# Substitutions in an antibody against a bacteriophage protein

The target is a bacteriophage protein, or possibly one domain of it. The binding site combines loops with a neighbouring helical stretch, and the binder is an antibody Fv.

Target sequence: MKIVTRMEAAKSGLNRFYTGKPCRNGHIAERYVINGTCVECANNSAKRHSNEFVMALRAAQGDV

Starting design: VH: QITLKESGPTLVKPTQTLTLTCTVSGFSLTSYNVNWIRQPPGKALEWLGVINHLGLKFYNAAFMSRLTITKDNSKNQVVLTMNNMDPVDTATYYCARDSDPNSHQELDYWGQGTLVTVSS VL: DIQMTQSPSSLSASVGDRVTITCKASQDIDYLLAWYQQKPGKAPKLLIYFAYFRHTGVPDRFSGSGYGTDFTFTISSLQPEDIATYFCQQSNLEELTFGQGTKLEIK

Predicted structure:
Amino acid sequence: MKIVTRMEAAKSGLNRFYTGKPCRNGHIAERYVINGTCVECANNSAKRHSNEFVMALRAAQGDV
Amino acid sequence: QITLKESGPTLVKPTQTLTLTCTVSGFSLTSYNVNWIRQPPGKALEWLGVINHLGLKFYNAAFMSRLTITKDNSKNQVVLTMNNMDPVDTATYYCARDSDPNSHQELDYWGQGTLVTVSS
Amino acid sequence: DIQMTQSPSSLSASVGDRVTITCKASQDIDYLLAWYQQKPGKAPKLLIYFAYFRHTGVPDRFSGSGYGTDFTFTISSLQPEDIATYFCQQSNLEELTFGQGTKLEIK
């Protein structure tokens, strides 16, 4: 992955950039230009969010 | 059961270095991140920094010149060192665990906190 | 740094009232917002994560909503034990930031 600043990526019309540094959780990953968040953290959070919705639905239906 | 407990001095003189220890139980420091947060009396919570499960450290930019966070995984201890204490640093200091080592974080377990007073 | 602006700073309500507290983020944080309850002399307790989901053991009168920059926390029917200060917290970047808190009192 090529190191590109958030502003350079935005000016080039890219949706992602790479800082060359690990995120808070230690991921070596790109970041989204729109909000600066680590792509790998965001993907894992989306999986957790989706799983929590499924678990809540199952609890309401009596599945345990 | 998951617990965190802060220990260290409750009174520090201006210019001295504060050292606080967070002792954890019920989880491994190789699997979870631990944060330091403080709360001045009657004021908002301030995040100070984190040491992650891999040993990487991230600090609040306003404090990074005088903060060090370290850990000893085998002793279940995370240590905060804060240099050049000032009366405005009087606060309750907490350690708290990130809920997940791989996603965005809520702080699911907190220590009870320790009040540190900085005064002549 | 992402600033979290919480309102109101304090409020007083009667048992059984519906209470609403808001947080605004200085940038888009998706749904990456948590709500905490802090009783006097105690550490904060996690109530809501991912803007919507109740943490284990949290009564269903507590709820959250929002996306992007504007978030809402609601107590549907205030109980005497809900006297506390409530904080929001964002986790979009490396640094965590908190709202200044809302002190809730019972009339």

The site's loops include R24, N25 and T37, while its helical part includes S45, R48 and H49. Binder residues are marked HC (heavy chain) or LC (light chain) and numbered sequentially along each chain; unmarked residues belong to the target.

All structures and substitution effects here are inferred from computer predictions, not measured. Each round modifies the reference, meaning the best design so far.

## Round 1: HC D98->S + HC P101->F

Q: Is HC D98->S + HC P101->F predicted to strengthen binding?

A: No, predicted binding gets far weaker. In the starting design, HC D98 forms a salt bridge with R24, while HC P101 only grazes N25. The variant cannot be placed reliably on the target. Losing the charge pair or reshaping the loop could each be responsible.

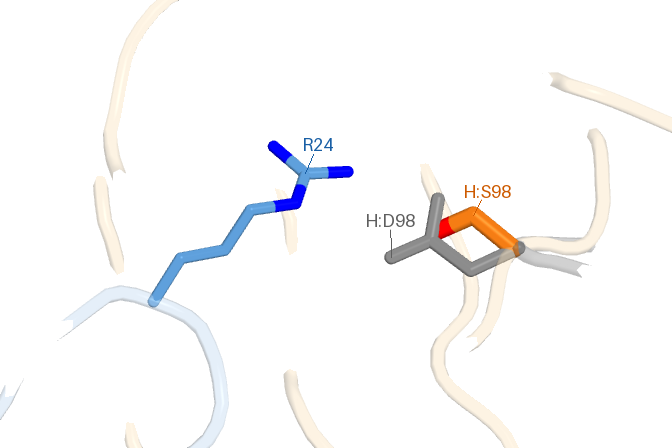
HC D98->S overlaid on the reference pose beside R24, with the old side chain gray, the new one orange and the target blue. Dashes in these pictures mark polar contacts in a single prediction; the description keeps to bonds found in a majority of the models.

## Round 2: HC F58->E

Q: Good or bad for modelled binding: HC F58->E?

A: Very bad. The phenylalanine rests against C23 and R24, whereas glutamate keeps only the R24 contact and forms no salt bridge. A broad ring apparently suits this spot better than a negative charge.

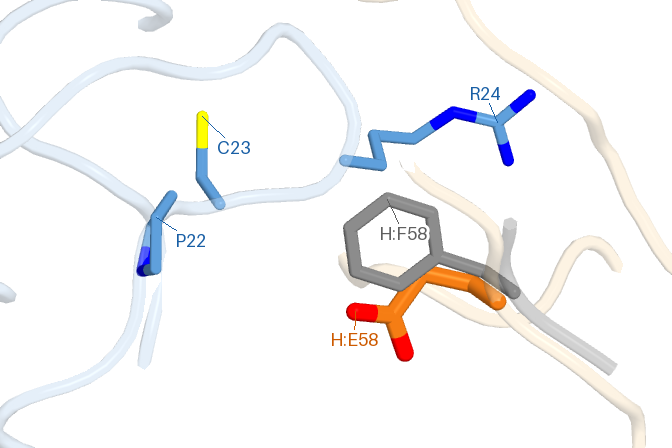
HC F58->E with target P22, C23 and R24.

## Round 3: HC S103->E

Q: Is the HC S103->E variant expected to bind more strongly?

A: No, it is a weaker binder in the prediction. Glutamate replaces serine's hydrogen bond to R48 with a salt bridge, but HC D100 loses contact with R48 and HC H104 loses hydrogen bonds to T37 and S45. Disturbing these neighbours may outweigh the new charge pair.

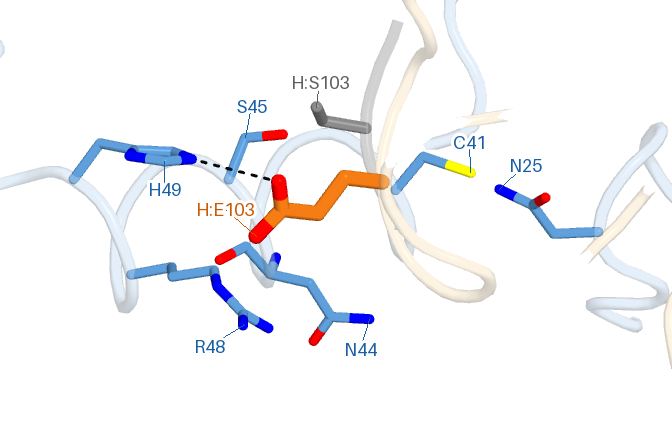
HC S103->E with target N25, N44, S45 and R48.

## Round 4: HC S103->N + LC E94->D

Q: Imagine the reference with only HC S103->N + LC E94->D. How would its affinity compare?

A: Predicted affinity is higher, and this becomes the reference. Asparagine preserves serine's contacts, including the hydrogen bond to R48. The shorter aspartate keeps the bonds to R24 and the salt bridge with R31, and adds packing against C23. A closer fit to the loop may help, though neither substitution is tested alone.

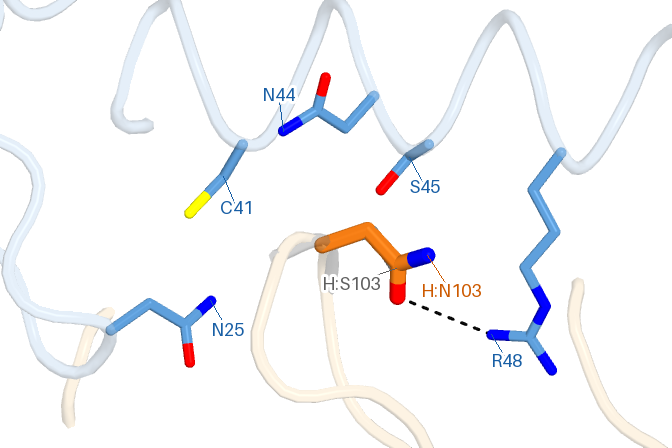
HC S103->N with target N25, N44, S45 and R48.

## Round 5: HC D98->L

Q: Does HC D98->L improve computed binding?

A: No, it makes computed binding much worse. Leucine cannot replace aspartate's salt bridge and scarcely reaches R24, which also loses its contacts with HC N35 and LC L96. New backbone hydrogen bonds from the light chain do not compensate, suggesting that this enclosed arginine needs a countercharge.

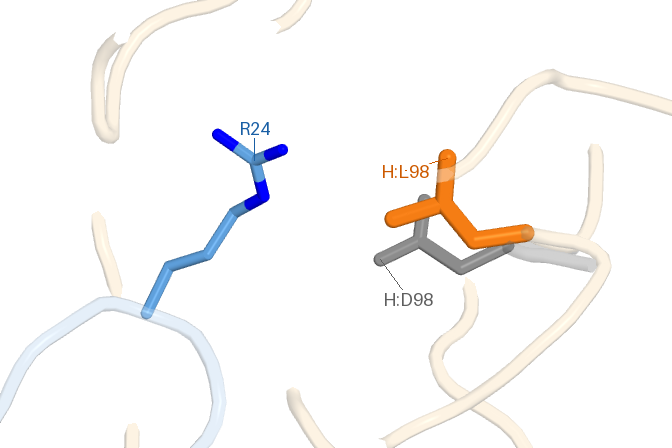
HC D98->L with target R24.

## Round 6: HC Q105->Y

Q: Is HC Q105->Y expected to strengthen binding?

A: No, modelled binding weakens sharply. Glutamine hydrogen-bonds to N25; tyrosine gives that up and lies against R24 and C41. The bulky ring may crowd the space around R24.

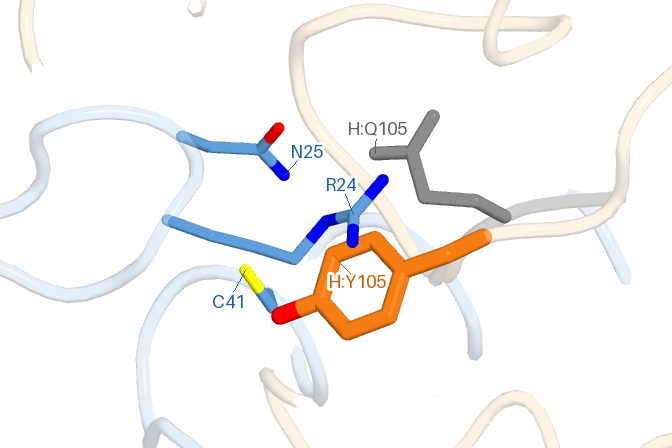
HC Q105->Y with target R24, N25 and C41.

## Round 7: HC N102->D

Q: Good or bad for predicted binding: HC N102->D?

A: Bad, by a wide margin. The backbone hydrogen bond to N44 survives, but HC H104 loses its bond to T37, and LC N92 bonds to T37 differently. An extra negative charge near HC D100 might unsettle the loop, although the contacts hardly explain so large a drop.

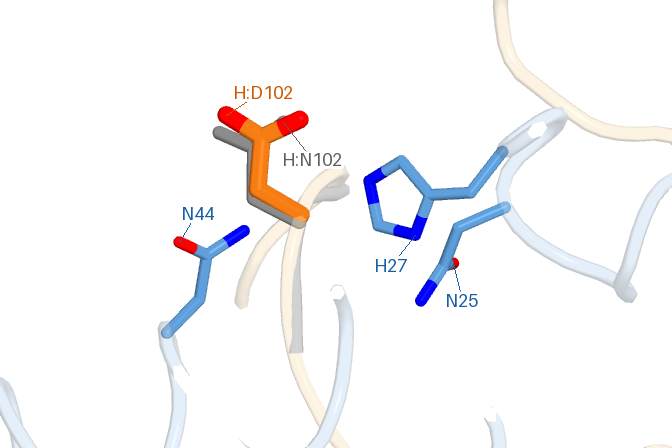
HC N102->D with target N25, H27 and N44.

## Round 8: LC F50->H + LC F53->L

Q: Is the LC F50->H + LC F53->L variant modelled as a stronger binder?

A: No, as a far weaker one. Histidine gains a hydrogen bond to H49 but stops packing against R48, and leucine loses contact with H49. The bond from HC N103 to R48 also disappears. Together, the phenylalanines seem to cover the helix better.

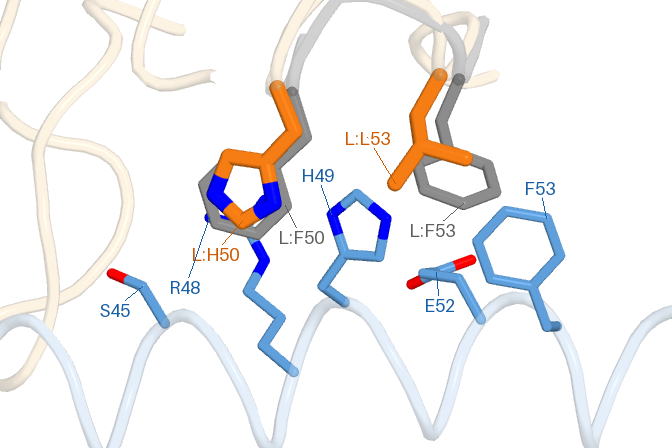
LC F50->H + LC F53->L with target S45, R48, H49, E52 and F53.

## Round 9: HC Q105->N

Q: Suppose the binder differs from the reference only by HC Q105->N. How would its affinity compare?

A: Computed affinity is lower. The shorter amide still bonds to N25, but HC H104 loses its bond to T37. Holding N25 with a shorter reach may tug the loop out of position.

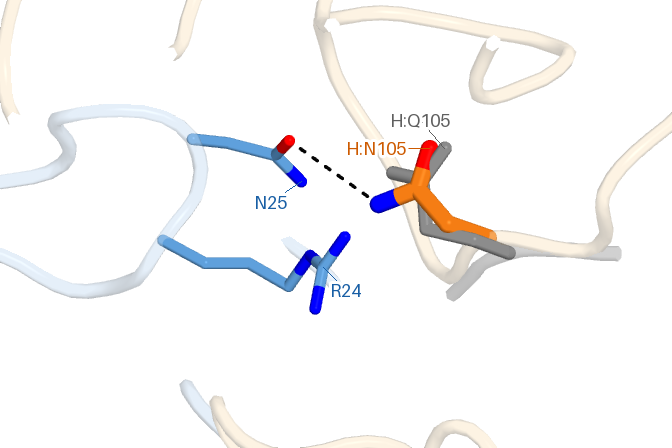
HC Q105->N with target R24 and N25.

## Round 10: HC N103->T

Q: Does HC N103->T improve predicted binding?

A: No, it is roughly neutral, so the reference stays. Threonine retains the bonds to N25 and R48 and adds packing against R48, while HC N102 gains a bond to H27. Small, uncharged polar side chains appear to do much the same job here.

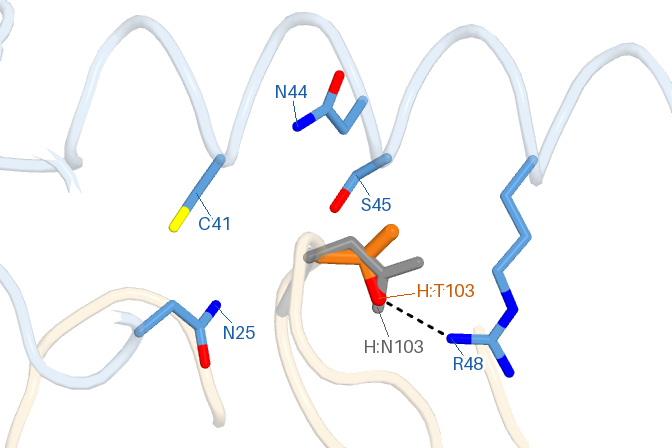
HC N103->T with target N25, N44, S45 and R48.

## Round 11: HC F58->Q + HC H104->K

Q: Does HC F58->Q + HC H104->K strengthen modelled binding?

A: No, it falls steeply, and no dependable bound structure emerges. In the reference, HC F58 lies against C23 and R24, while HC H104 fits against C41 and A42 and bonds to T37 and S45. Flexible side chains probably replace these rings poorly, but their separate costs are unknown.

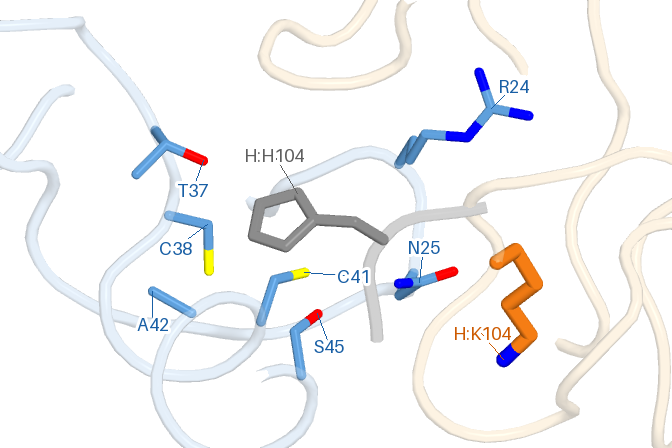
HC H104->K overlaid on the reference pose, with target T37, C41, A42 and S45.

## Round 12: LC N92->L

Q: Good or bad for computed binding: LC N92->L?

A: Good, and it is carried forward. Leucine gives up asparagine's hydrogen bond to the backbone of target N35 and instead packs against that residue and T37, keeping its backbone bond to T37. Nonpolar contact may be worth more here than a hydrogen bond that competes with water.

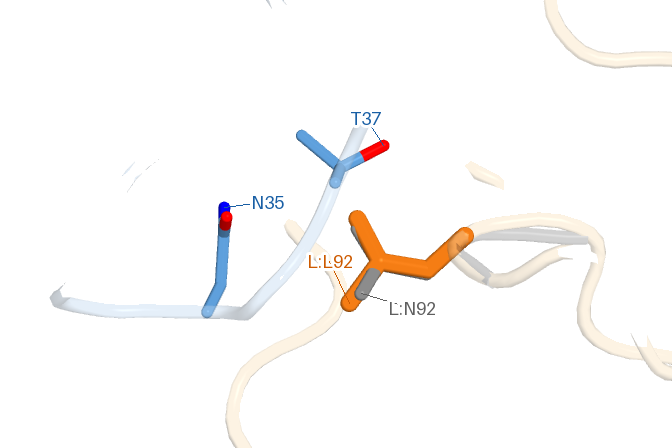
LC N92->L with target N35 and T37.

## Round 13: HC N103->S + HC Q105->S

Q: Is the HC N103->S + HC Q105->S variant predicted to be a stronger binder?

A: Yes, stronger, making it the new reference. The restored HC S103 makes the same contacts as asparagine. HC S105 loses the bond to N25 and most contact with R24, while HC D100 now meets R48 and HC N102 bonds to H27. The serines may let the loop settle better, but neither earns the credit alone. Size cannot be the whole explanation, since shortening HC Q105 to asparagine is unfavorable.

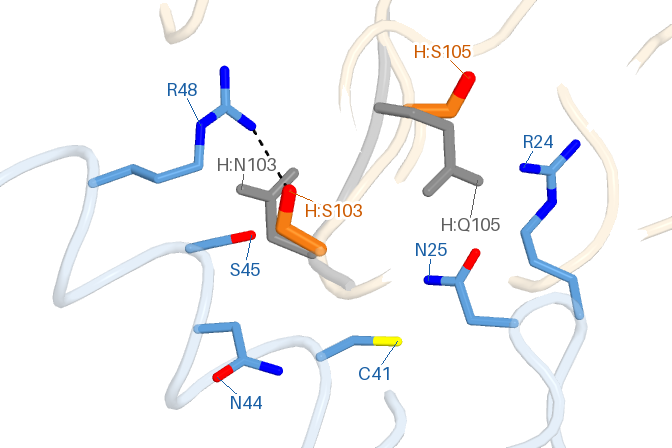
HC N103->S + HC Q105->S with target R24, N25, N44, S45 and R48.

## Round 14: HC N52->K + LC F53->H

Q: Picture the reference with HC N52->K + LC F53->H. How would its affinity compare?

A: Expected affinity is far lower, and the variant's placement is uncertain. In the reference, HC N52 bonds to the backbone of R24, and LC F53 covers target H49, E52 and F53. A long, positive lysine beside R24 could be disruptive, as could a more polar ring on the helix.

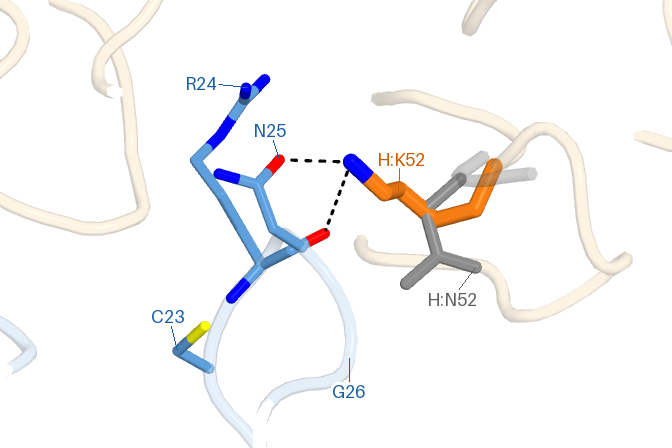
HC N52->K with target C23, R24, N25 and G26.

## Round 15: HC N102->T

Q: Does HC N102->T improve modelled binding?

A: No, it makes little difference and is not kept. Threonine loses the hydrogen bond to H27 but retains the backbone bond and packing with N44. The H27 bond therefore looks dispensable.

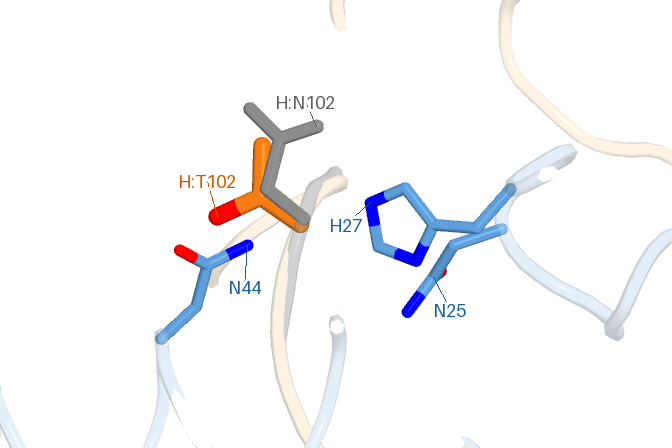
HC N102->T with target N25, H27 and N44.

## Round 16: HC N102->R + LC F50->D

Q: Is HC N102->R + LC F50->D predicted to strengthen binding?

A: No, predicted binding gets weaker. Arginine keeps the backbone bond to N44 but loses the packing there and the H27 bond. Aspartate trades the ring's packing against S45 and R48 for a salt bridge to R48 and a bond to H49, while HC E106 loses its own bridge to R48. One charge pair may simply displace another, though either substitution could cause the decline.

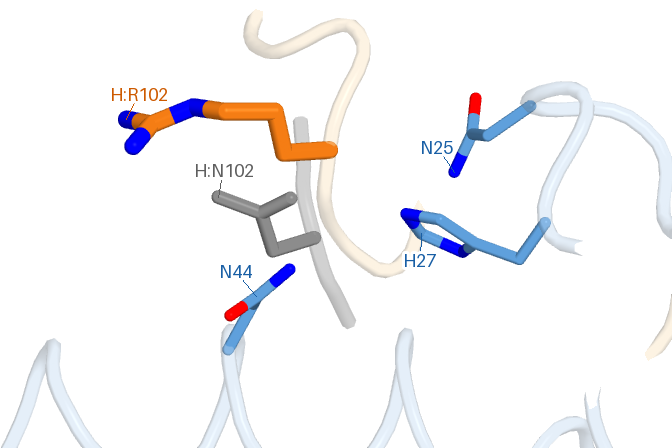
HC N102->R with target N25, H27 and N44.

## Round 17: HC N33->S + LC F53->Y

Q: Good or bad for expected binding: HC N33->S + LC F53->Y?

A: Bad. Serine, probably too short, loses asparagine's hydrogen bond to N25. Tyrosine still meets H49 and E52 but no longer touches target F53. Either loss could matter.

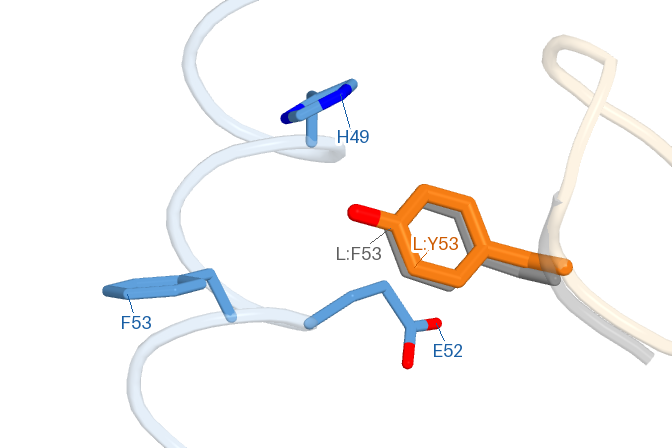
LC F53->Y with target H49, E52 and F53.

## Round 18: LC Y31->N + LC L93->T

Q: Is the LC Y31->N + LC L93->T variant computed to be a stronger binder?

A: No, it is predicted to bind about as well, and the reference stands. Asparagine loses tyrosine's bond to the backbone of A46 and only brushes H49, while threonine loses leucine's contact with G36. These contacts seem to contribute little.

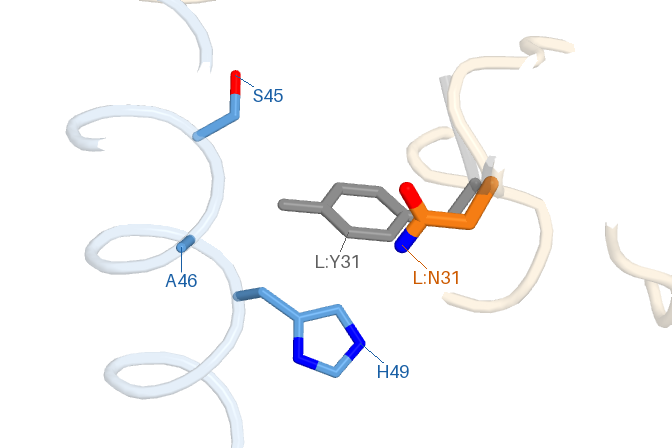
LC Y31->N with target S45, A46 and H49.

## The resulting design: HC Q105->S + LC N92->L + LC E94->D

The best design is the one from round 13, with far better predicted binding than the start and a confidently modelled interface. HC position 103 ends as it begins, with serine.

Final design: VH: QITLKESGPTLVKPTQTLTLTCTVSGFSLTSYNVNWIRQPPGKALEWLGVINHLGLKFYNAAFMSRLTITKDNSKNQVVLTMNNMDPVDTATYYCARDSDPNSHSELDYWGQGTLVTVSS VL: DIQMTQSPSSLSASVGDRVTITCKASQDIDYLLAWYQQKPGKAPKLLIYFAYFRHTGVPDRFSGSGYGTDFTFTISSLQPEDIATYFCQQSLLDELTFGQGTKLEIK

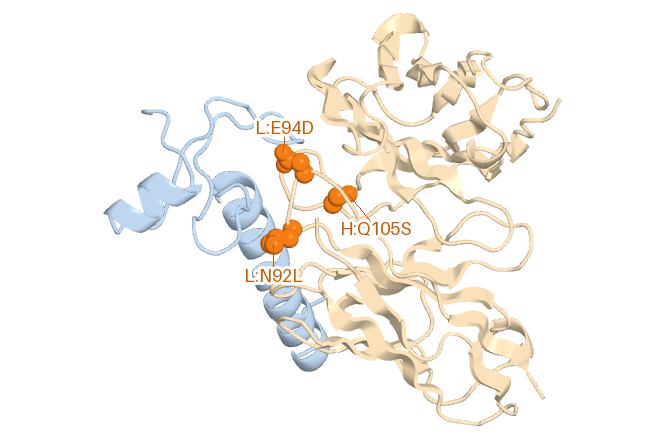
The final complex, with the target pale blue, the binder pale orange and side chains that differ from the start as orange spheres.

## What this target wants from a binder

The predictions favor enclosing R24, with a negative charge at HC D98 and an aromatic ring at HC F58. In the best design, HC N33 and HC N52 hydrogen-bond to the same loop, and LC D94 pairs with R31, although these are only varied in combination. Beside target N35 and T37, leucine is preferred to asparagine at LC position 92.

Along the helix, paired substitutions support keeping the rings of HC H104, LC F50 and LC F53. Small, uncharged polar residues suit HC positions 102 and 103, and HC S105 does well alongside HC S103. LC positions 31 and 93 appear more tolerant.

The predictions argue against removing the countercharge to R24, placing a bulky ring at HC position 105, or adding acids at HC positions 58, 102 and 103. Despite the site's arginines, a new salt bridge is no sure gain when it costs existing packing or hydrogen bonds.